User: A tryptophan on a strand stands out among the mostly helical residues of this site on BaeR, a transcriptional regulatory protein from Lachnospiraceae. The binder is a 71-residue minibinder.

Target sequence: MVGKSECTVTPTEFRLLKILAENKGKLLTYDVLLEQLWDCNGQFVDKHTLAVNINRLRKKIEDAEHKYISNVYGMGYQWVG

Starting binder: SPMEIVIEILYQQLKNGGSVSWMSEKELENMIRELTAALNDSKTSPKMKKMSRSLRRYLKKELAELRRRQQ

Backbone model:
Amino acid sequence: MVGKSECTVTPTEFRLLKILAENKGKLLTYDVLLEQLWDCNGQFVDKHTLAVNINRLRKKIEDAEHKYISNVYGMGYQWVG
Amino acid sequence: SPMEIVIEILYQQLKNGGSVSWMSEKELENMIRELTAALNDSKTSPKMKKMSRSLRRYLKKELAELRRRQQ
Repeated sequence: MVGKSECTVTPTEFRLLKILAENKGKLLTYDVLLEQLWDCNGQFVDKHTLAVNINRLRKKIEDAEHKYISNVYGMGYQWVG
Repeated sequence: SPMEIVIEILYQQLKNGGSVSWMSEKELENMIRELTAALNDSKTSPKMKKMSRSLRRYLKKELAELRRRQQ
């Protein structure tokens, strides 16, 4: 029997999505993103956890024809979509 | 628009049985504001307006419930 719940975004993923989308075209540095997520979550978020959440978000919203989030290596992330 | 992608994702999550109980009062208020803006924008497609209306109705109920629990 195949029953499949759909992919849903977690609170952290949604907050990332919204922050990036609201700032389309602007490079959001790691520090800016971490500060925003720390305030929203009430828990410490580090650069590794940020990367994990970005990758999970990208898998849920992007495909070969729709790329929205650019990694600016060493600096942060940007909504380019 | 980037905000329309946000709206669609949240709408789909709720349509499929997901929850927004994790959203703060501020986040609910902000999202309701964005949905109202989408509904008032003449360039918003009828499909997006239908999604926005439905989602806004749901979020307003959530916000009212959250405020009731805080009394």

How do they meet?

Advisor: The binder's first helix lies against target W79, F14 and L17, its loop residue W22 rests on target P11, F14 and R15, and its second helix faces charged side chains. Every structure and every effect on binding here is computed, not measured.

User: The first trial changes Q to E at position 13, E to H at position 27 and E to V at position 34. Q13 touches target T8 and hydrogen-bonds to the target's V9 backbone, E27 forms a salt bridge with target R15, and E34 sits near the like-charged target E22. Would this likely compromise the hold?

Advisor: Yes, severely, the prediction says. No reliable pose emerges. Losing the salt bridge may matter, but three simultaneous substitutions obscure the cause.

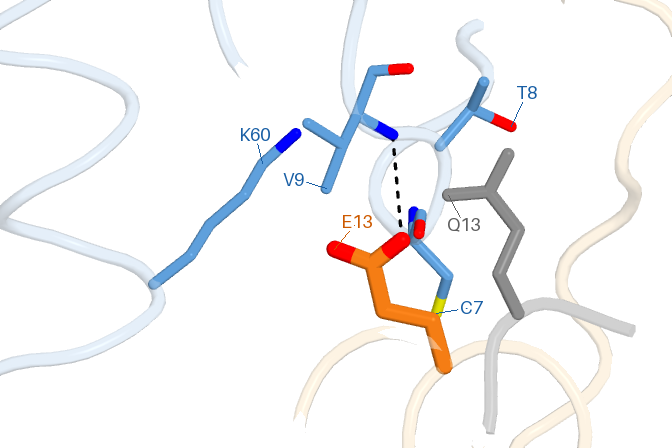
Q to E at position 13 near target T8 and V9, with the old side chain gray, the new orange and target residues blue. These views use one predicted model apiece and draw its polar contacts as dashes; the text follows the consensus of the predictions, so the two can differ.

User: Tell me whether L to K at position 66, in the third helix and without steady target contact, gains or loses predicted affinity.

Advisor: Neither; it is about unchanged. K66 also makes no lasting contact, which probably explains the indifference.

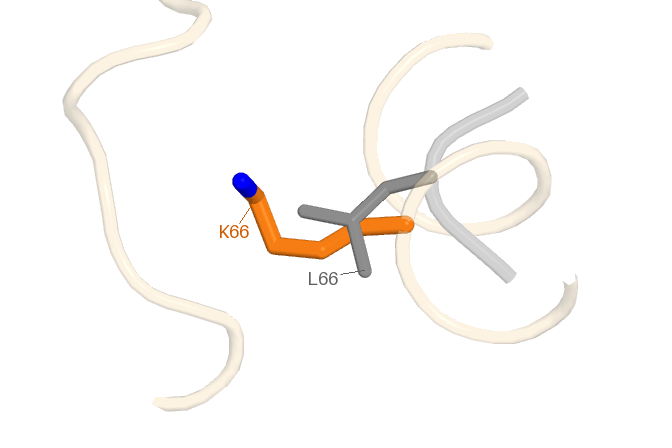
L to K at position 66, with no target residue close enough to draw.

User: Q12, in the first helix, also lacks a steady partner. Does Q to N at position 12 strengthen modelled binding?

Advisor: No, it stays about the same. N12 only grazes target S5, apparently too lightly to matter.

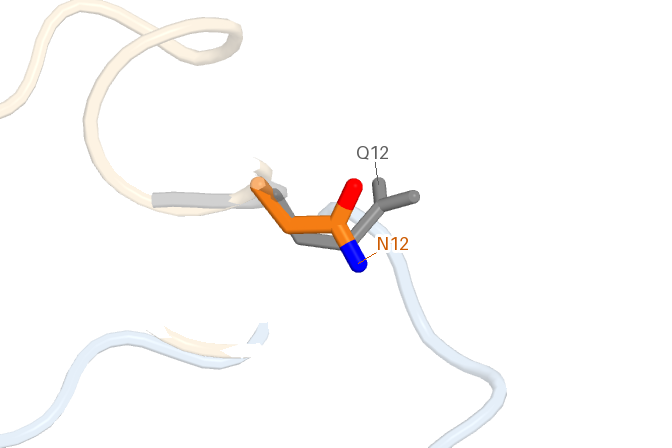
Q to N at position 12, with no target residue near enough to show.

User: With E to D at position 27, the partner of target R15, is the variant predicted to bind less or more avidly than the running best?

Advisor: Far less avidly, and without a dependable pose. Aspartate keeps the charge but is one carbon shorter, so it may not reach the arginine properly.

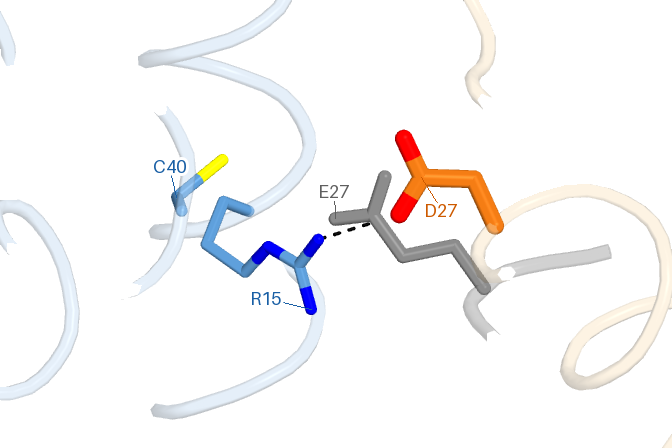
E to D at position 27, beside target R15 and C40.

User: L10, in the first helix, rests on target F14. Would L to F at position 10 likely loosen the hold?

Advisor: Yes, it is predicted to weaken. F10 still meets F14, but binder I9 loses target V9. The bulkier ring may nudge the helix out of place.

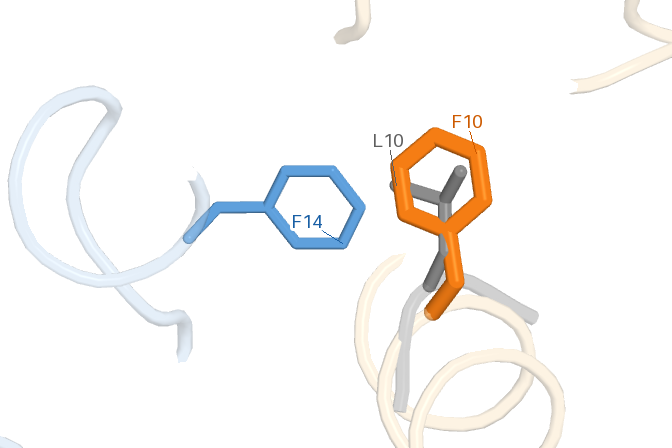
L to F at position 10, beside target F14.

User: Does L to E at position 10, against that same ring, gain or lose computed affinity?

Advisor: Neither, to speak of. E10 still lies against F14, and binder I5 and E8 pick up target V2. Glutamate's carbon stem may stand in for leucine while its charge stays in water.

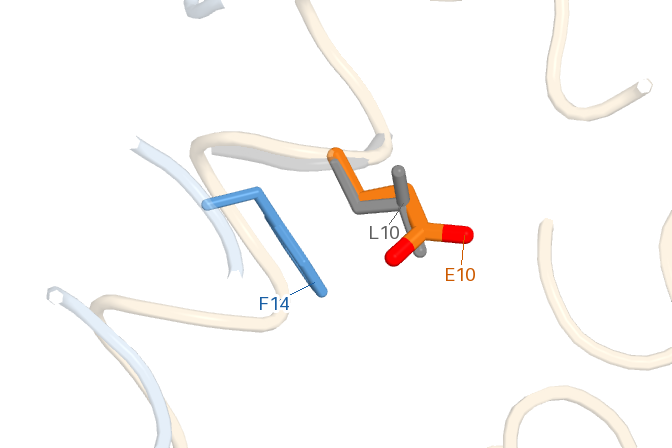
E replacing L at position 10, next to target F14.

User: V6, in the first helix, sits on target F14 and L17. Does V to I at position 6 strengthen predicted binding?

Advisor: No, binding gets weaker. I6 additionally reaches target K18 and A21, but binder P2 loses target W79, and binder W22 no longer lies against target R15. The extra carbon may prop the helix away.

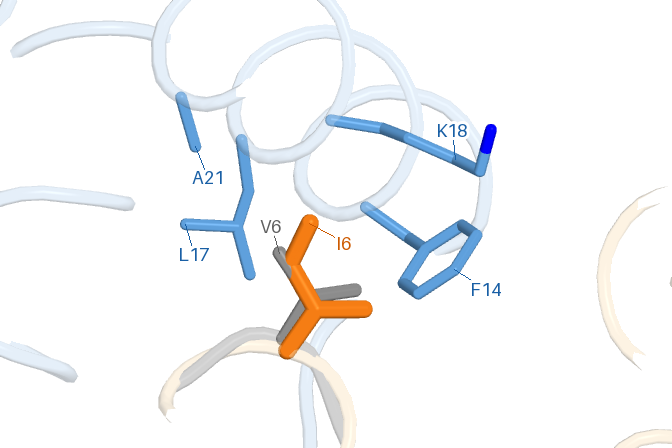
V to I at position 6, among target F14, L17, K18 and A21.

User: With E to A at position 27, opposite target R15, is modelled binding less or more avid?

Advisor: Much less avid, with no trustworthy pose. Alanine cannot form the salt bridge. Taken with aspartate, this suggests that both charge and reach matter.

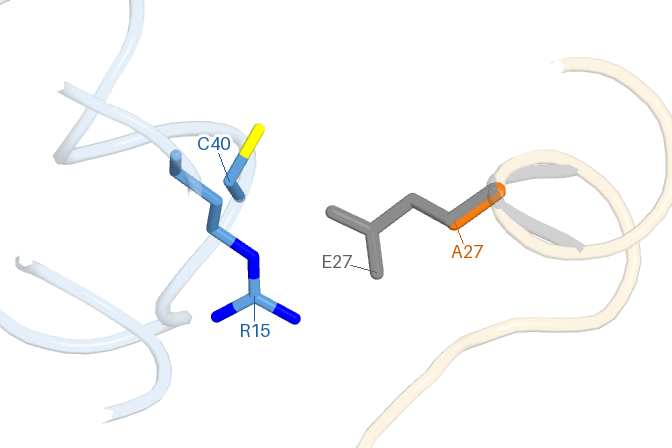
E to A at position 27, laid onto the earlier design's pose, near target R15 and C40.

User: P2 starts the first helix, touching target A21, K24 and W79. Would P to L at position 2 likely compromise the hold?

Advisor: Yes, greatly, in the prediction. The binder finds no convincing placement. Proline's compact ring may fit against the tryptophan in a way leucine cannot.

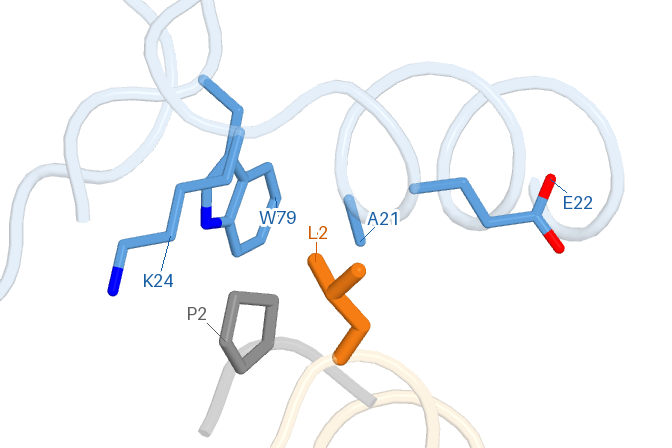
P to L at position 2, near target A21, E22, K24 and W79.

User: Next come P to R at position 2, V to Q at position 6 and Q to M at position 12. P2 touches target A21, K24 and W79, V6 touches target F14 and L17, and Q12 is free. Is predicted affinity gained or lost?

Advisor: Much is lost. R2 only brushes target A21 and E22, Q6 adds target K18, and M12 stays free. Binder M31 gains target F14, but binder I9 loses target I61 and binder N30 its hydrogen bond to target K18. Long polar side chains may suit this greasy patch poorly, though no substitution is isolated.

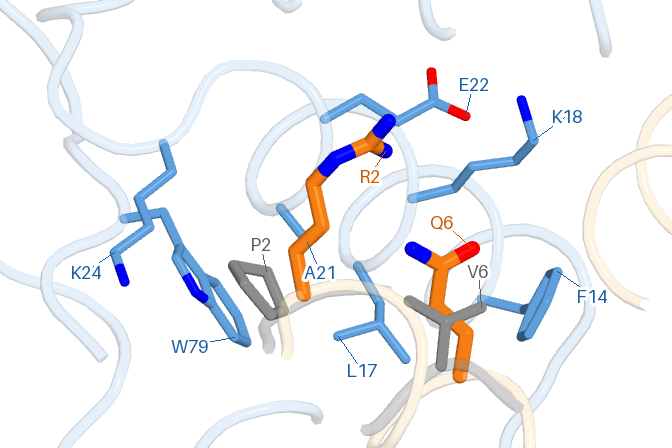
V to Q at position 6 and P to R at position 2, with target F14, L17, A21 and W79.

User: Does V to A at position 6, over target F14 and L17, strengthen computed binding?

Advisor: No, it weakens it. A6 keeps both neighbors and binder M3 gains target K18, but binder I9 loses target L17. Alanine seems to underfill a space that isoleucine overfills.

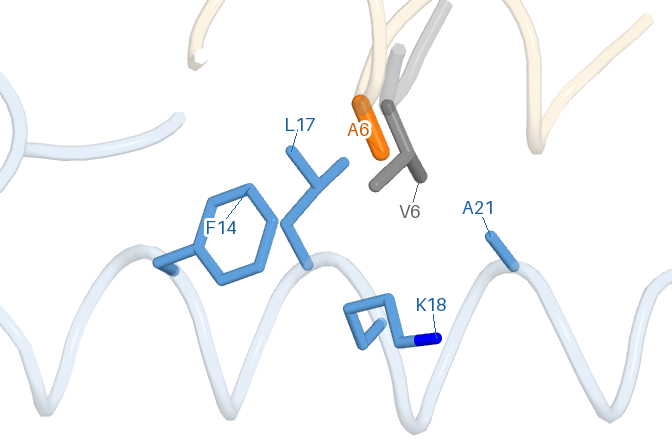
V to A at position 6, facing target F14, L17, K18 and A21.

User: I9, in the first helix, contacts target V9, L17 and I61. With I to V at position 9, is predicted binding less or more avid?

Advisor: More avid, and this becomes the running best. The new valine keeps target V9 and L17 but gives up I61, and binder W22 stops resting on target R15. A smaller side chain may seat more comfortably, though the contacts alone do not explain the gain.

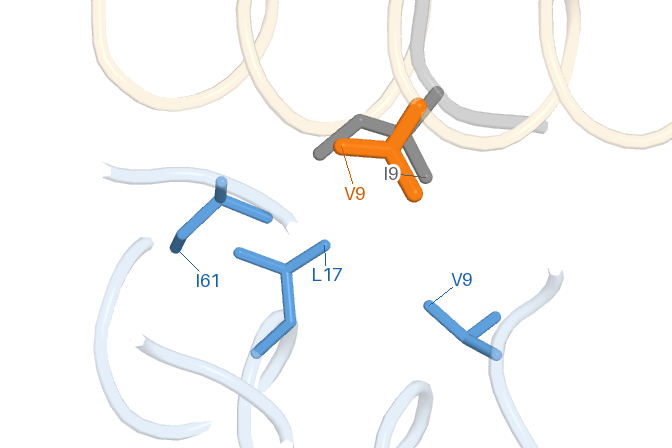
I to V at position 9, with target V9, L17 and I61.

User: I5, one turn earlier, lies against target Y68 and W79. Would I to V at position 5 likely compromise the hold?

Advisor: Unlikely; the hold is predicted to tighten, so the running best now carries both new valines. V5 touches the same two rings, perhaps with less crowding.

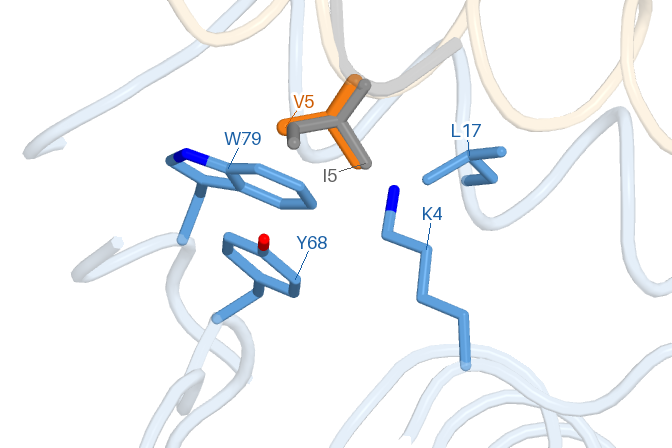
I to V at position 5, with target K4, L17, Y68 and W79.

User: On this background, where P2 still meets target A21, K24 and W79, does P to L at position 2 gain or lose modelled affinity?

Advisor: It loses a great deal. This time there is a pose: L2 touches target A21 and E22, leaving K24 and W79. That supports the idea that proline fits the tryptophan better.

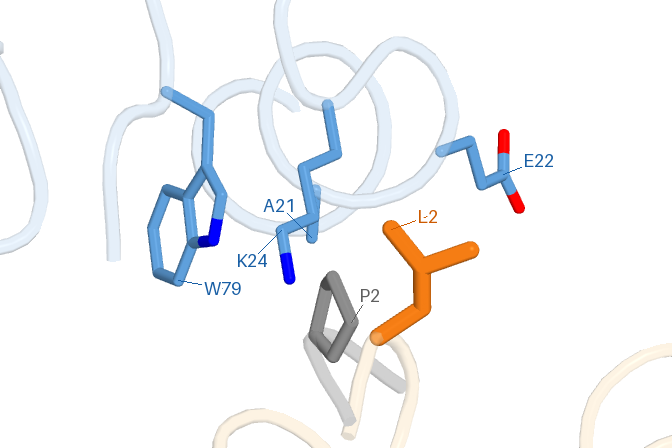
P to L at position 2, beside target A21, E22, K24 and W79.

User: V5 touches target Y68 and W79. Does V to A at position 5 strengthen predicted binding?

Advisor: No, binding gets far weaker. A5 keeps W79 but loses Y68, so a lone methyl group is probably too small to span both rings.

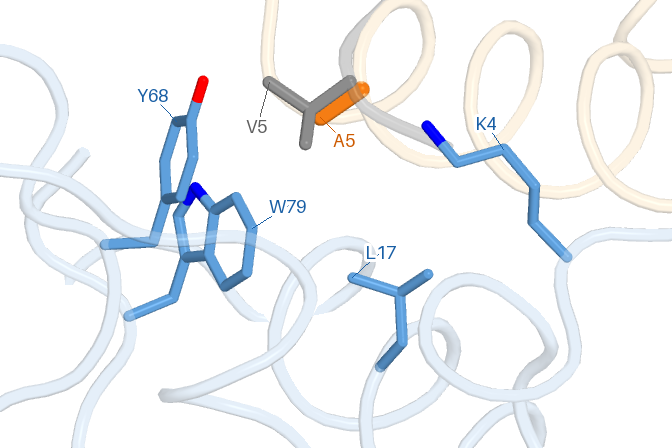
V to A at position 5, near target Y68 and W79.

User: With P to I at position 2, facing target A21, K24 and W79, is computed binding less or more avid?

Advisor: Far less avid. I2 retains A21 and K24 but misses W79. Greasiness alone apparently cannot replace proline's shape, or its suitability for starting a helix.

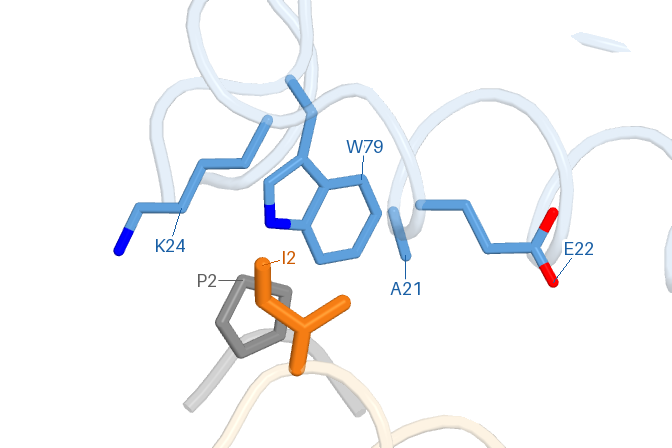
P to I at position 2, with target A21, E22, K24 and W79.

User: Now take Q to N at position 12, Q to N at position 13 and E to Y at position 34. Q12 is free, Q13 engages target T8 and the target's V9 backbone, and E34 faces target E22. Would the hold likely suffer?

Advisor: Unlikely; it is expected to tighten, and all three join the running best. N12 stays free and N13 preserves glutamine's contacts. Y34 lies against target K18 and E22 and hydrogen-bonds to E22, while binder W22 regains its packing and backbone hydrogen bond with target R15. Trading repulsion for a hydrogen bond plausibly helps, but the tyrosine is never tested alone.

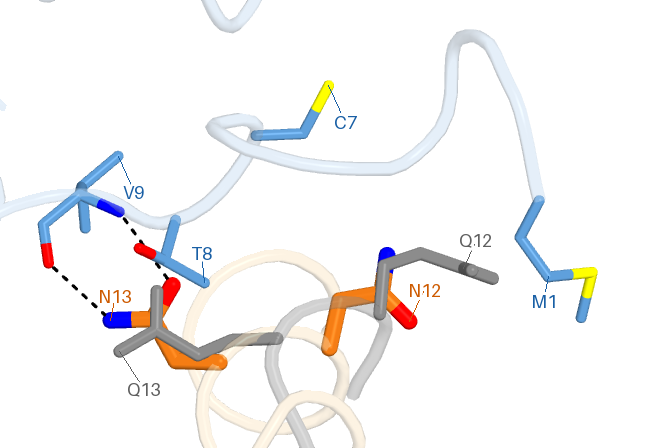
Q to N at positions 13 and 12, near target C7, T8 and V9.

User: Consider L to M at position 10, N to R at position 30 and M to I at position 31. L10 touches target F14, while in the second helix N30 hydrogen-bonds to target K18 and M31 leans on it. Is predicted affinity gained or lost?

Advisor: It drops sharply. M10 keeps F14, and I31 touches F14 and K18. R30 forms a salt bridge with target E22 but brings positive charge beside K18, which binder V6 no longer touches. That repulsion and the lost hydrogen bond may outweigh the bridge, though any of the three could contribute.

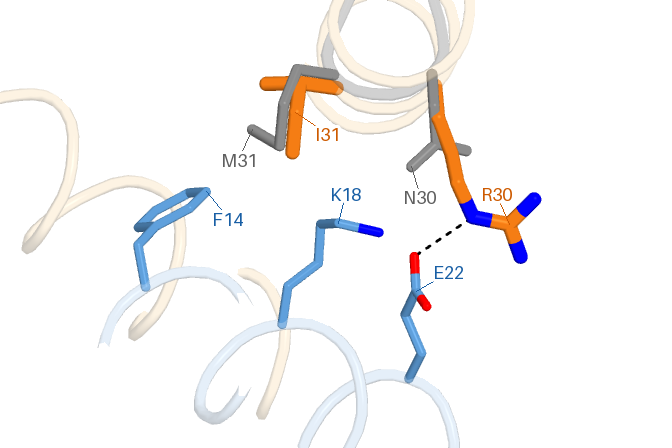
N to R at position 30 and M to I at position 31, with target F14, K18 and E22.

User: V5 contacts target Y68 and W79, N30 bonds to target K18, and Y34 engages target K18 and E22. Do V to F at position 5, N to M at position 30 and Y to F at position 34 together strengthen modelled binding?

Advisor: No, it gets far weaker. F5 leaves Y68 and spreads over target G3, K4, S5, L17, I61 and W79. M30 merely skims K18 and E22, and F34 has no steady partner. New contacts elsewhere, including a hydrogen bond from binder N12 to the target's S5 backbone, suggest a shifted helix. Bulk at position 5 and the two lost hydrogen bonds are inseparable suspects.

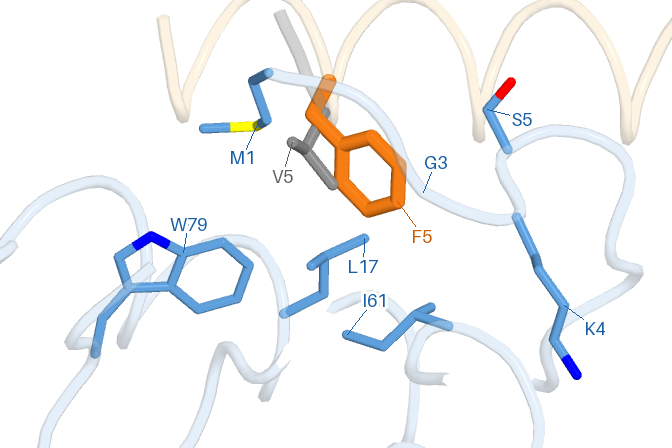
V to F at position 5, among target G3, K4, S5, L17, I61 and W79.

User: Which design is best overall?

Advisor: The one with I to V at positions 5 and 9, Q to N at positions 12 and 13, and E to Y at position 34. Its modelled interface is confident, and its predicted binding is far better than the start's.

Final binder: SPMEVVIEVLYNNLKNGGSVSWMSEKELENMIRYLTAALNDSKTSPKMKKMSRSLRRYLKKELAELRRRQQ

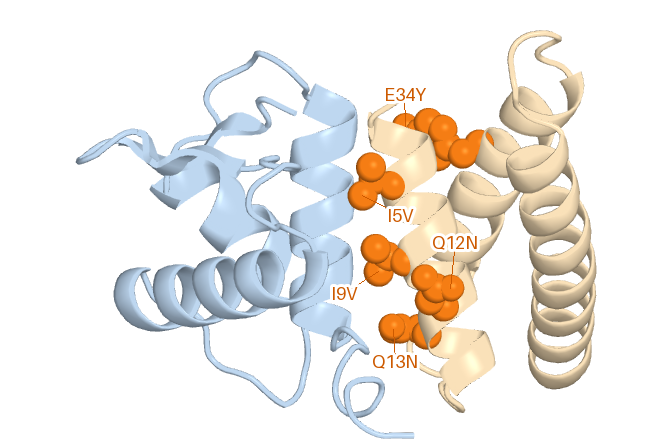
The final complex, with the target pale blue, the binder pale orange and side chains differing from the start as orange spheres.

User: What does this target want from a binder?

Advisor: The predictions favor compact nonpolar side chains along the first helix: proline at position 2 against target W79, and valines at 5, 6 and 9 against target Y68, W79, F14, L17 and V9. In the second helix they favor glutamate at 27 for target R15. The best design also keeps W22 over target P11, F14 and R15, with hydrogen bonds from N13 to the target's V9 backbone, N30 to target K18 and Y34 to target E22, though none is tested singly. Positions 12 and 66 tolerate the single substitutions tried, and position 10 accepts glutamate. The predictions argue against replacing P2, shortening E27, shrinking positions 5 or 6 to alanine, and adding bulk at 6 or 10.